# Tuning a nanobody against YedF

The target was YedF, a bacterial sulfurtransferase-like selenium metabolism protein. The starting nanobody sat against its N-terminal strand and the neighboring helix, and also reached a patch near the C-terminus.

Target sequence: MKRTLDATGLRCPLPVLETKKALREMHEGQLEVIVDNLTSLQNLEKMAKQLGLSYELQPGSEDRHSIVITVSGEVSEKAEPSAAGSTVVVLSSDQMGAGDPELGRLLMRSFIYALAELEEPPRKVLLYNSGVKLAVEGAETLADLCRLAERGVEILSCGTCLNFFNLADKLGVGSVTNMYEILASQLAAGRIVRP

Starting nanobody: QVQLVESVGGLVQPGDSLRLSCAASGPGAGIYPMAWFRQVPGKEREFVSHINFNNVKVYADSVEGRFTISRDSAKRTVYLQMNTLAPEDTAAYYCAARDYGDKYILSEKDVDSWGQGTLVTVSS

Predicted structure:
């Protein structure tokens, strides 16, 4: 019935993104989300308003704030949209193209910025090899990938690759996937874009 | 499929603590969303706690503040630290995992793999 999601220690935009993911799995009930800063609380309130969900801010302390979000109404089973015509973006490297590394990283940053500005975003962004570096804390590209995720784009990073680079604890957006899902997502795509 | 093996539970007194562990092996072990559920005989299995790869933790209202879920990725093991145990916590505890992706485990329908379960008894 009621669940408590502990979002303390999470940086923007993780509290909002993780809350949306949890709400997606709830058909009915309440989700209390605990955060450690007012900005996250305000963003969660904005999210709840935008989704048309009932919510109540709870009394809190200086470093602990919470919002209770109610999921009610008709149970809807999301049918997965048809993959026909959907775009999947594959970021197989932290550099766009093959050539000068400094230019490649600059181009990749510009590519991701442009991707986040598109009127019709891709359905998924798949990251593997050095591409997983684009989605971690401290990456210049993180904010734009977060903007994509807030728009409902699935951001999926290869777990083996994150472990190789010792980045498993630093993923800043999206979720971890494996090579089977990476392959299956591309096979199901209507269009693949690999910069 | 991920294989899940829970630690041995036990018999404890009210107010005691107990730590359960769940070792995962197979494809994706260590990186899947993981959860604990429990079942009192004659009742439906109920959600206890969830942890995902990003260490986001979710708790059922009945255990919030008393139970803590945690993960050791190197050992591919998830733990449930149960403090301030009461007779109503007596149940079979199950480790659970969900296949790949950006998903949560909040109910039985979300679970792809179950452990065999382990009994925790809190004497009255």
């Amino acid at each position: 019935m009621k669940r408590t999601l502990d979002a303390t220690g999470l940086r923007c935009p993780l509290p909002v993104l993780e809350t949306k993911k949890a709400l997606r799995e709830m058909h009915e009930g309440q989700l209390e989300v605990i955060v450690d800063n007012l900005t996250s609380l305000q963003n969660l309130e904005k999210m709840a308003k935008q989704l048309g969900l009932s919510y109540e801010l709870q009394p809190g302390s200086e470093d602990r704030h919470s919002i209770v979000i109610t999921v009610s109404g008709e149970v809807s089973e999301k049918a997965e949209p048809s993959a026909a015509g959907s775009t999947v973006v594959v970021l197989s490297s932290d550099q766009m193209g093959a050539g000068d590394p400094e230019l490649g990283r600059l181009l990749m940053r510009s590519f991701i910025y442009a991707l986040a500005e598109l009127e019709e975003p891709p359905r998924k962004v798949l990251l593997y090899n050095s591409g997983v570096k684009l989605a971690v804390e401290g990456a210049e590209t993180l904010a734009d990938l977060c903007r994509l995720a807030e728009r409902g784009v699935e951001i999926l990073s290869c777990g083996t690759c994150l472990n190789f680079f010792n980045l498993a604890d630093k993923l800043g957006v999206g979720s971890v996937t494996n090579m089977y899902e990476i392959l299956a997502s591309q096979l199901a795509a209507g269009r693949i874009v690999r910069p | 499929q991920v294989q899940l093996v829970e630690s041995v539970g036990g018999l404890v007194q009210p107010g005691d603590s107990l730590r359960l562990s769940c070792a995962a092996s197979g494809p994706g072990a260590g990186i899947y969303p993981m959860a604990w559920f429990r079942q009192v005989p004659g009742k439906e299995r109920e959600f206890v706690s969830h942890i995902n790869f990003n260490n986001v933790k979710v708790y059922a209202d009945s255990v919030e503040g008393r139970f803590t879920i945690s993960r050791d990725s190197a050992k591919r093991t998830v733990y449930l630290q149960m403090n301030t145990l009461a007779p109503e916590d007596t149940a079979a505890y199950y480790c659970a995992a969900r296949d790949y992706g950006d998903k949560y485990i909040l109910s039985e329908k979300d679970v792809d793999s179950w452990g065999q379960g382990t009994l925790v008894t809190v004497s009255s």

All structures and outcomes here are computed predictions, with no affinity measurements behind them. Numbering is sequential along each chain, not an antibody scheme, and residues belong to the nanobody unless marked as the target's. Each trial was built on and compared with the best design so far, called the reference.

## CDR2 and the edges of the site

Trial 1, V58->Y/Y100->L, sharply lowered predicted affinity. V58 in CDR2 had rested against target R3 and L5, and Y100 in CDR3 against target N178. The variant could not be placed reliably. Tyrosine may have been too bulky beside the strand, but neither swap was tested alone.

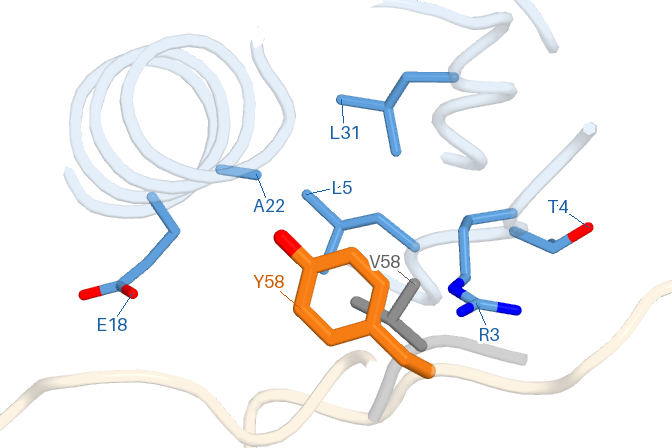
V58->Y near target R3, L5 and A22, with the old side chain gray, the new one orange and target residues blue. Each close-up shows one of several predicted models, with close polar atoms joined by dashes; the discussion ignores those that don't recur across predictions.

Trial 2, F53->Y/V56->R, gave a far poorer predicted binder with no dependable pose. In CDR2, F53 had touched target A168 and V176, while V56 had nestled against target L5, L10 and E18. A long, charged arginine plausibly fitted badly between those leucines, though the other swap may have contributed.

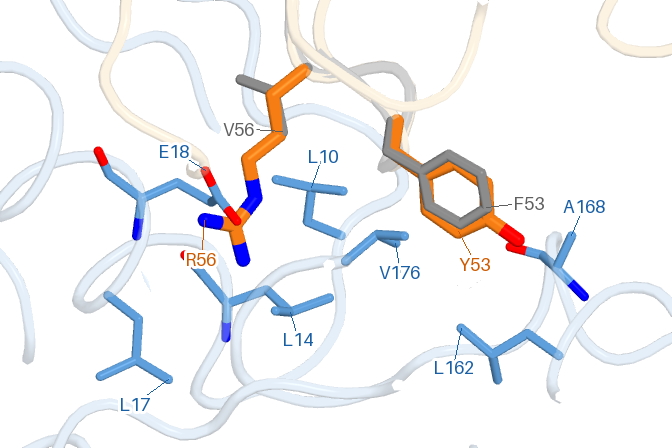
F53->Y/V56->R laid onto the earlier pose, with target L10, E18, A168 and V176.

In trial 3, K103->R raised predicted affinity and was carried forward. This CDR3 lysine had only grazed target E25, whereas arginine formed a salt bridge with it. That pairing apparently outweighed the nearby positive charge of target R24 and the loss of contact between I31 and target V176.

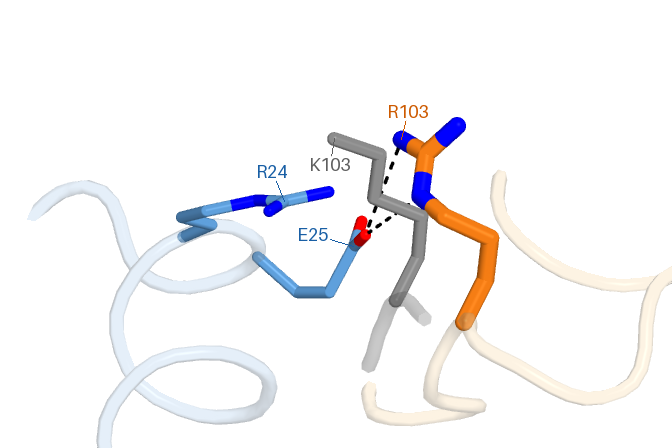
K103->R beside target R24 and E25.

Trial 4, F53->W/Y59->N, left predicted affinity about the same and was not kept. Tryptophan spread across target L171, G174, S175 and V176, and L106 gained packing against target R3. In CDR2, N59 retained the tyrosine's hydrogen bond to target T4, which joined two backbones and so needed no particular side chain.

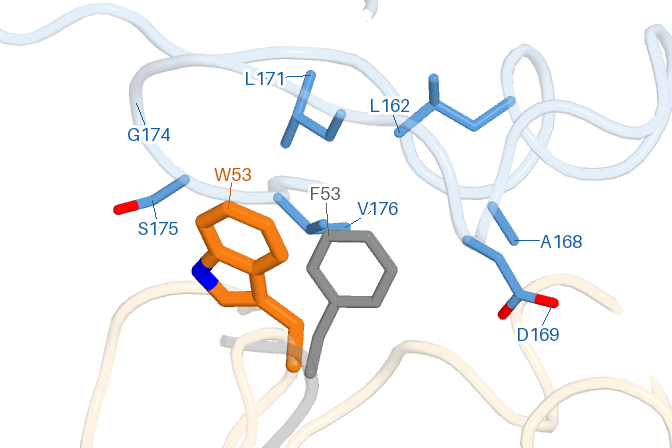
F53->W near target L171, G174, S175 and V176.

Trial 5, F53->E/Y100->D, produced a better predicted binder and a new reference. F53 had leaned on target A168 and V176, and Y100 had brushed target N178 and Y180; neither replacement held a lasting contact. The pose shifted: L106 gained packing with target R3, V56 left target L10, and D102 moved away from the like-charged target E181. The benefit may have come from this repositioning.

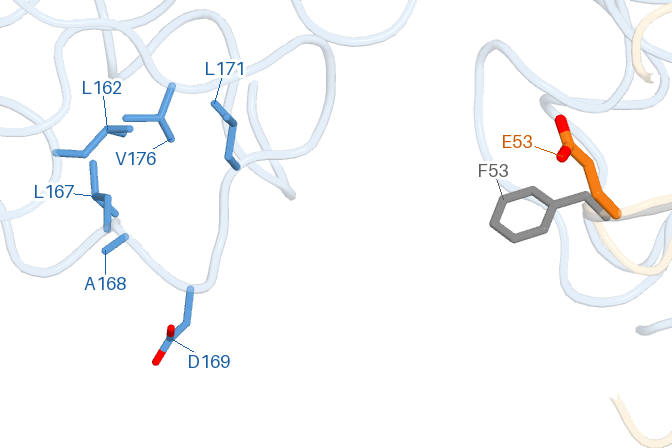
F53->E near target A168, D169 and V176.

## The helix face around target E18

With Y59->H/Y104->R in trial 6, predicted affinity fell steeply and no trustworthy pose emerged. Y104 in CDR3 had hydrogen-bonded to both the side chain and backbone of target E18 while lying against target K21 and A22. Because Y59 bonded through its backbone, losing Y104 seemed the likelier cause, though this pair could not establish that.

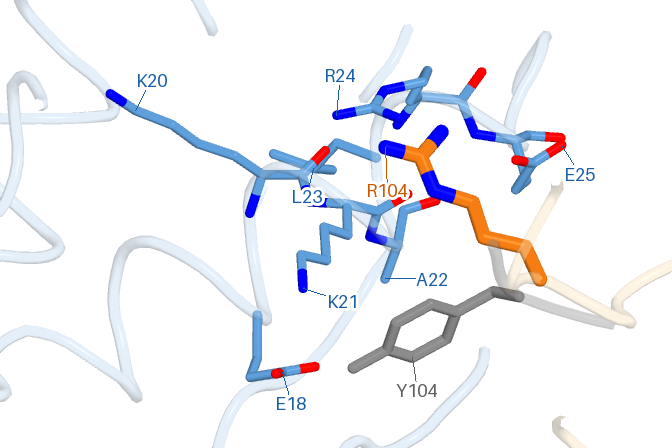
Y104->R laid onto the earlier pose, with target E18, K21 and A22.

Trial 7, E53->K/N54->I, was expected to enhance affinity, and both swaps joined the reference. Position 54 in CDR2 traded a hydrogen bond to target E18 for packing against target L14 and E18, while position 53 still had no steady partner. V56 regained target L10, although D102 lost its salt bridge to target K21 and Y104 its bond to the target E18 backbone. Added hydrophobic contact is a reasonable explanation, but isoleucine was never tested alone.

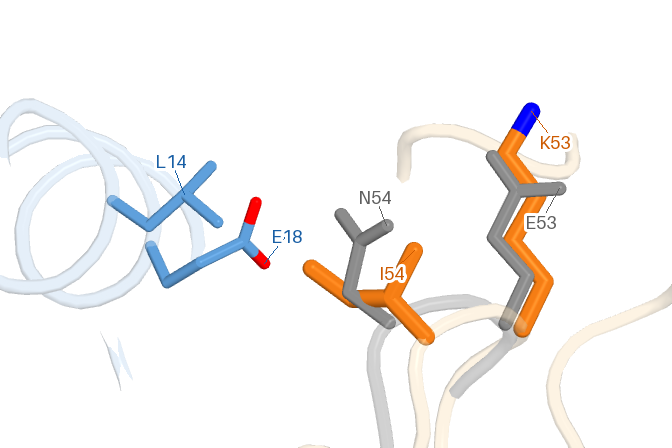
E53->K/N54->I with target L14 and E18.

## CDR3 and the region around target E25

Trial 8, S107->E, made no real difference to predicted affinity, so the reference stood. Serine had lacked a stable contact, and glutamate only skimmed target R3, E25, M26 and H27, probably too loosely to matter.

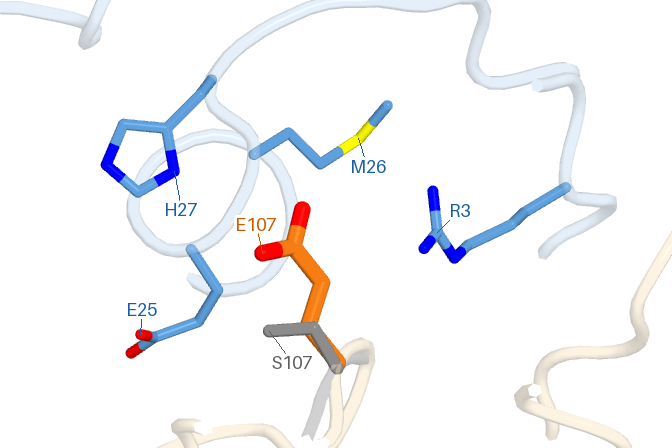
S107->E near target R3, E25, M26 and H27.

Trial 9, L106->R, was expected to reduce affinity greatly. Leucine had been tucked among target R3, A22, E25 and M26. Arginine kept the backbone hydrogen bond to target R3 and added a salt bridge and hydrogen bond with target E25, but packed only against that residue. V56 also lost target L10. The new polar contacts apparently could not replace a well-seated hydrophobic side chain.

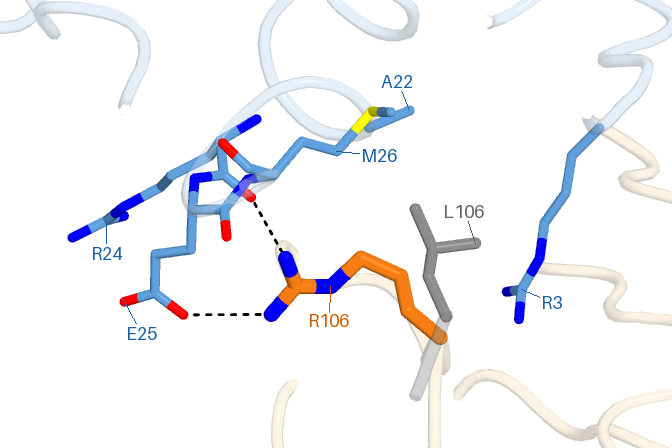
L106->R among target R3, A22, E25 and M26.

In trial 10, G101->P/S107->E gave a comparable predicted binder and was set aside. Neither glycine nor proline at 101 engaged the target steadily, and E107 made only glancing contact with target R3, E25 and H27.

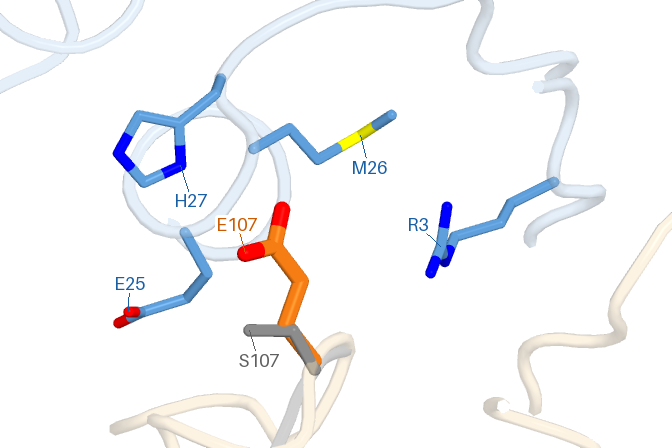
S107->E near target R3, E25 and H27, with the old binder laid onto the new pose.

Trial 11, N55->G/G101->P, held predicted affinity roughly level, leaving the reference unchanged. Neither position had a firm target contact before or after, and L106 lost its packing against target R3. Both loops seemed to tolerate altered backbone flexibility at these spots.

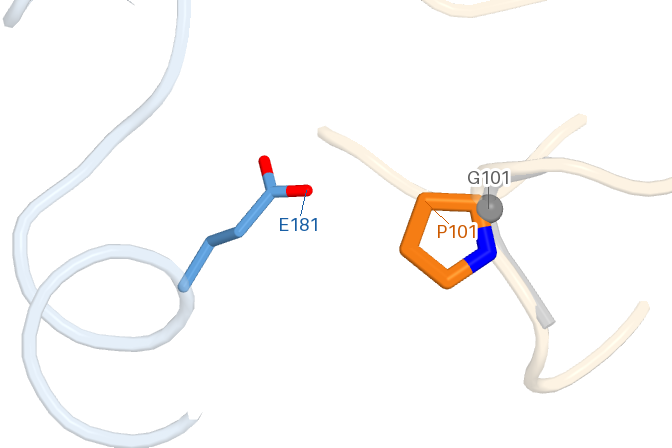
G101->P and target E181, with the old binder laid onto the new pose.

After R98->L in trial 12, predicted affinity fell. R98 had formed a salt bridge with target E25, whereas leucine found no lasting partner, and the R103 bridge to that glutamate vanished too. Y104 gained target L5, and D102 paired with target K21 while nearing the like-charged target E18. Losing the arginine bridges was probably the main cost.

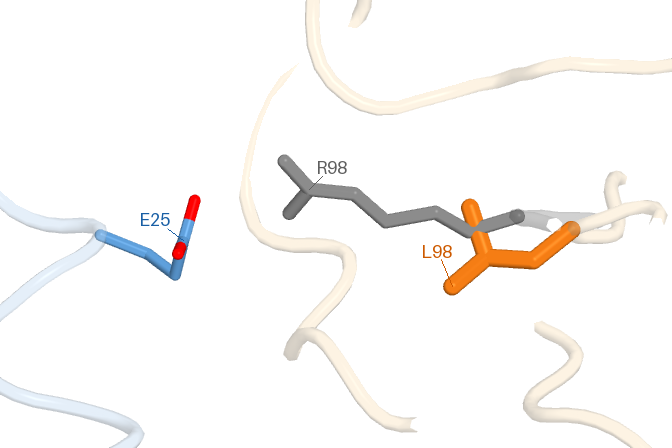
R98->L beside target E25.

## Between the helix and the strand

Trial 13, Y104->H, yielded a poorer predicted binder. Histidine preserved the hydrogen bond to target E18 and the packing against target K21 and A22, even adding a bond to the target E18 backbone. These local contacts did not explain the decline. It may have reflected packing lost elsewhere, between V56 and target L10 and between L106 and target R3.

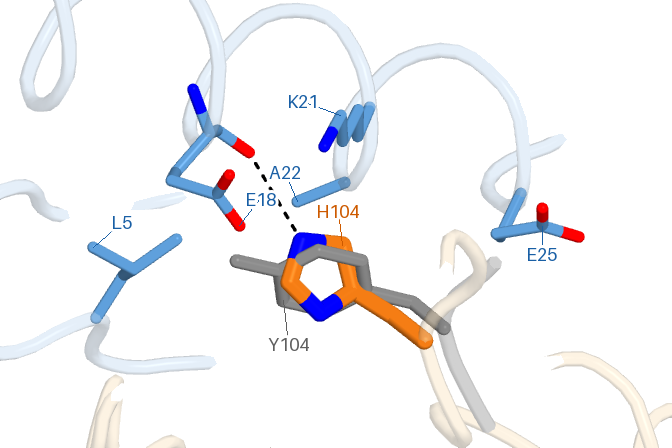
Y104->H among target L5, E18, K21 and A22.

Trial 14, V56->I/V58->Q, cut predicted affinity severely and left the pose uncertain. Together the valines had covered target R3, L5, L10 and E18. Extra bulk at 56, polarity at 58, or both may have disturbed the close fit along the strand.

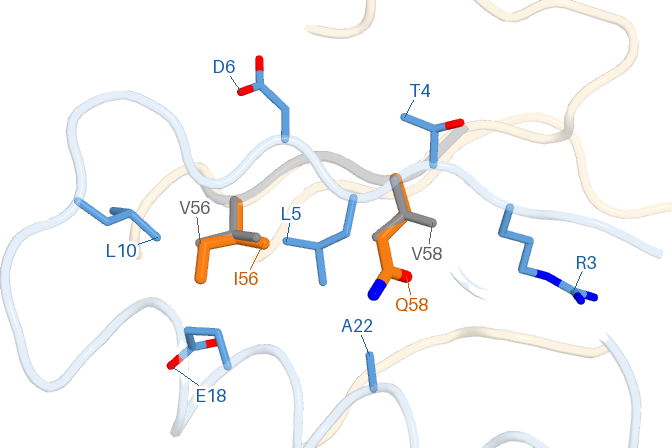
V56->I/V58->Q laid onto the earlier pose, with target R3, L5, L10 and E18.

N52->D/Y104->M, in trial 15, made a much poorer predicted binder that could not be positioned with confidence. N52 in CDR2 and Y104 had both hydrogen-bonded to target E18. Aspartate would bring negative charge beside that glutamate, and methionine lacks tyrosine's ring and hydroxyl, so either could have been responsible.

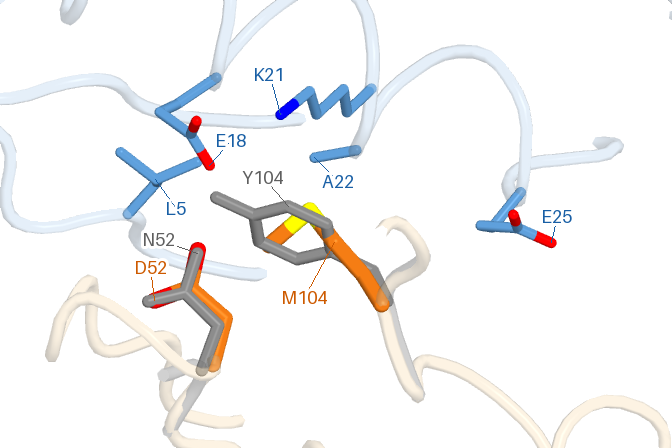
N52->D/Y104->M laid onto the earlier pose, with target E18, K21 and A22.

Trial 16 made Y104->R alone, and predicted affinity dropped far below the reference, with no reliable pose. This swap therefore did not need its trial 6 partner to do harm. Arginine presumably could not reproduce tyrosine's bond to target E18 together with its flat packing against target K21 and A22, and may have been repelled by that lysine.

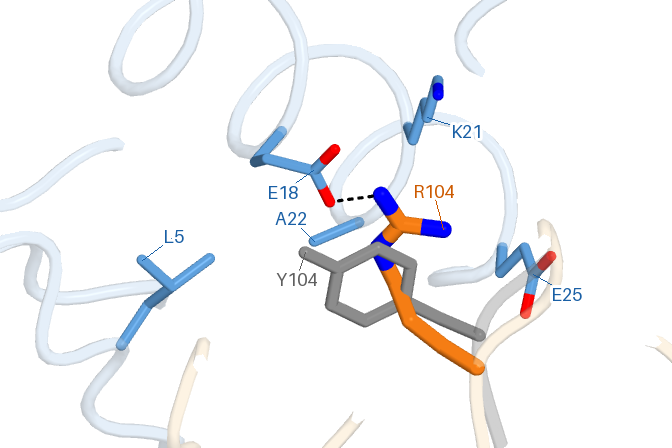
Y104->R with target L5, E18, K21, A22 and E25.

## The whole interface

The best design was the one from trial 7, a far better predicted binder than the start, with a confidently modelled interface. Its net swaps were F53->K/N54->I/Y100->D/K103->R.

Final nanobody: QVQLVESVGGLVQPGDSLRLSCAASGPGAGIYPMAWFRQVPGKEREFVSHINKINVKVYADSVEGRFTISRDSAKRTVYLQMNTLAPEDTAAYYCAARDDGDRYILSEKDVDSWGQGTLVTVSS

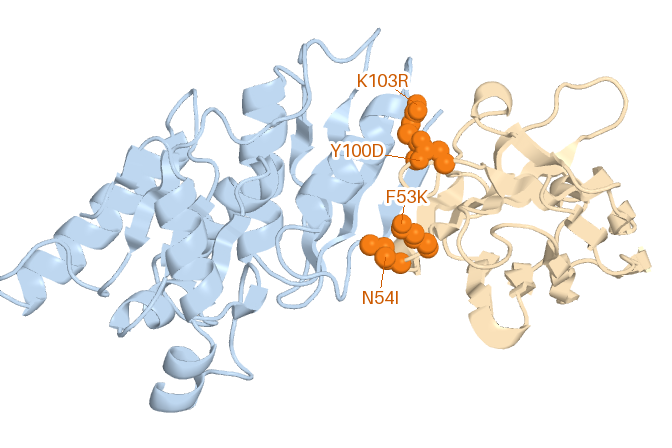
The final complex, with the target pale blue, the binder pale orange and side chains that differ from the start as orange spheres.

The predictions favored a binder that paired with the target's first strand and gripped the adjacent helix. The backbones of K57, Y59 and D61 bonded to target D6, T4 and K2, supported by compact valines at 56 and 58. Around target E18, the preferred set was a neutral hydrogen-bonding asparagine at 52, tyrosine at 104 and probably a hydrophobe at 54. Target E25 was best served by arginines at 98 and 103, with leucine at 106 packing alongside.

Positions 55, 101 and 107 tolerated the swaps tried, and aromatic contact with the C-terminal patch was dispensable. The predictions argued against arginine at 104 or 106, histidine at 104 and removing the charge at 98. Less certainly, since they came in paired swaps, larger side chains at 56 or 58 and an acid at 52 were also best avoided.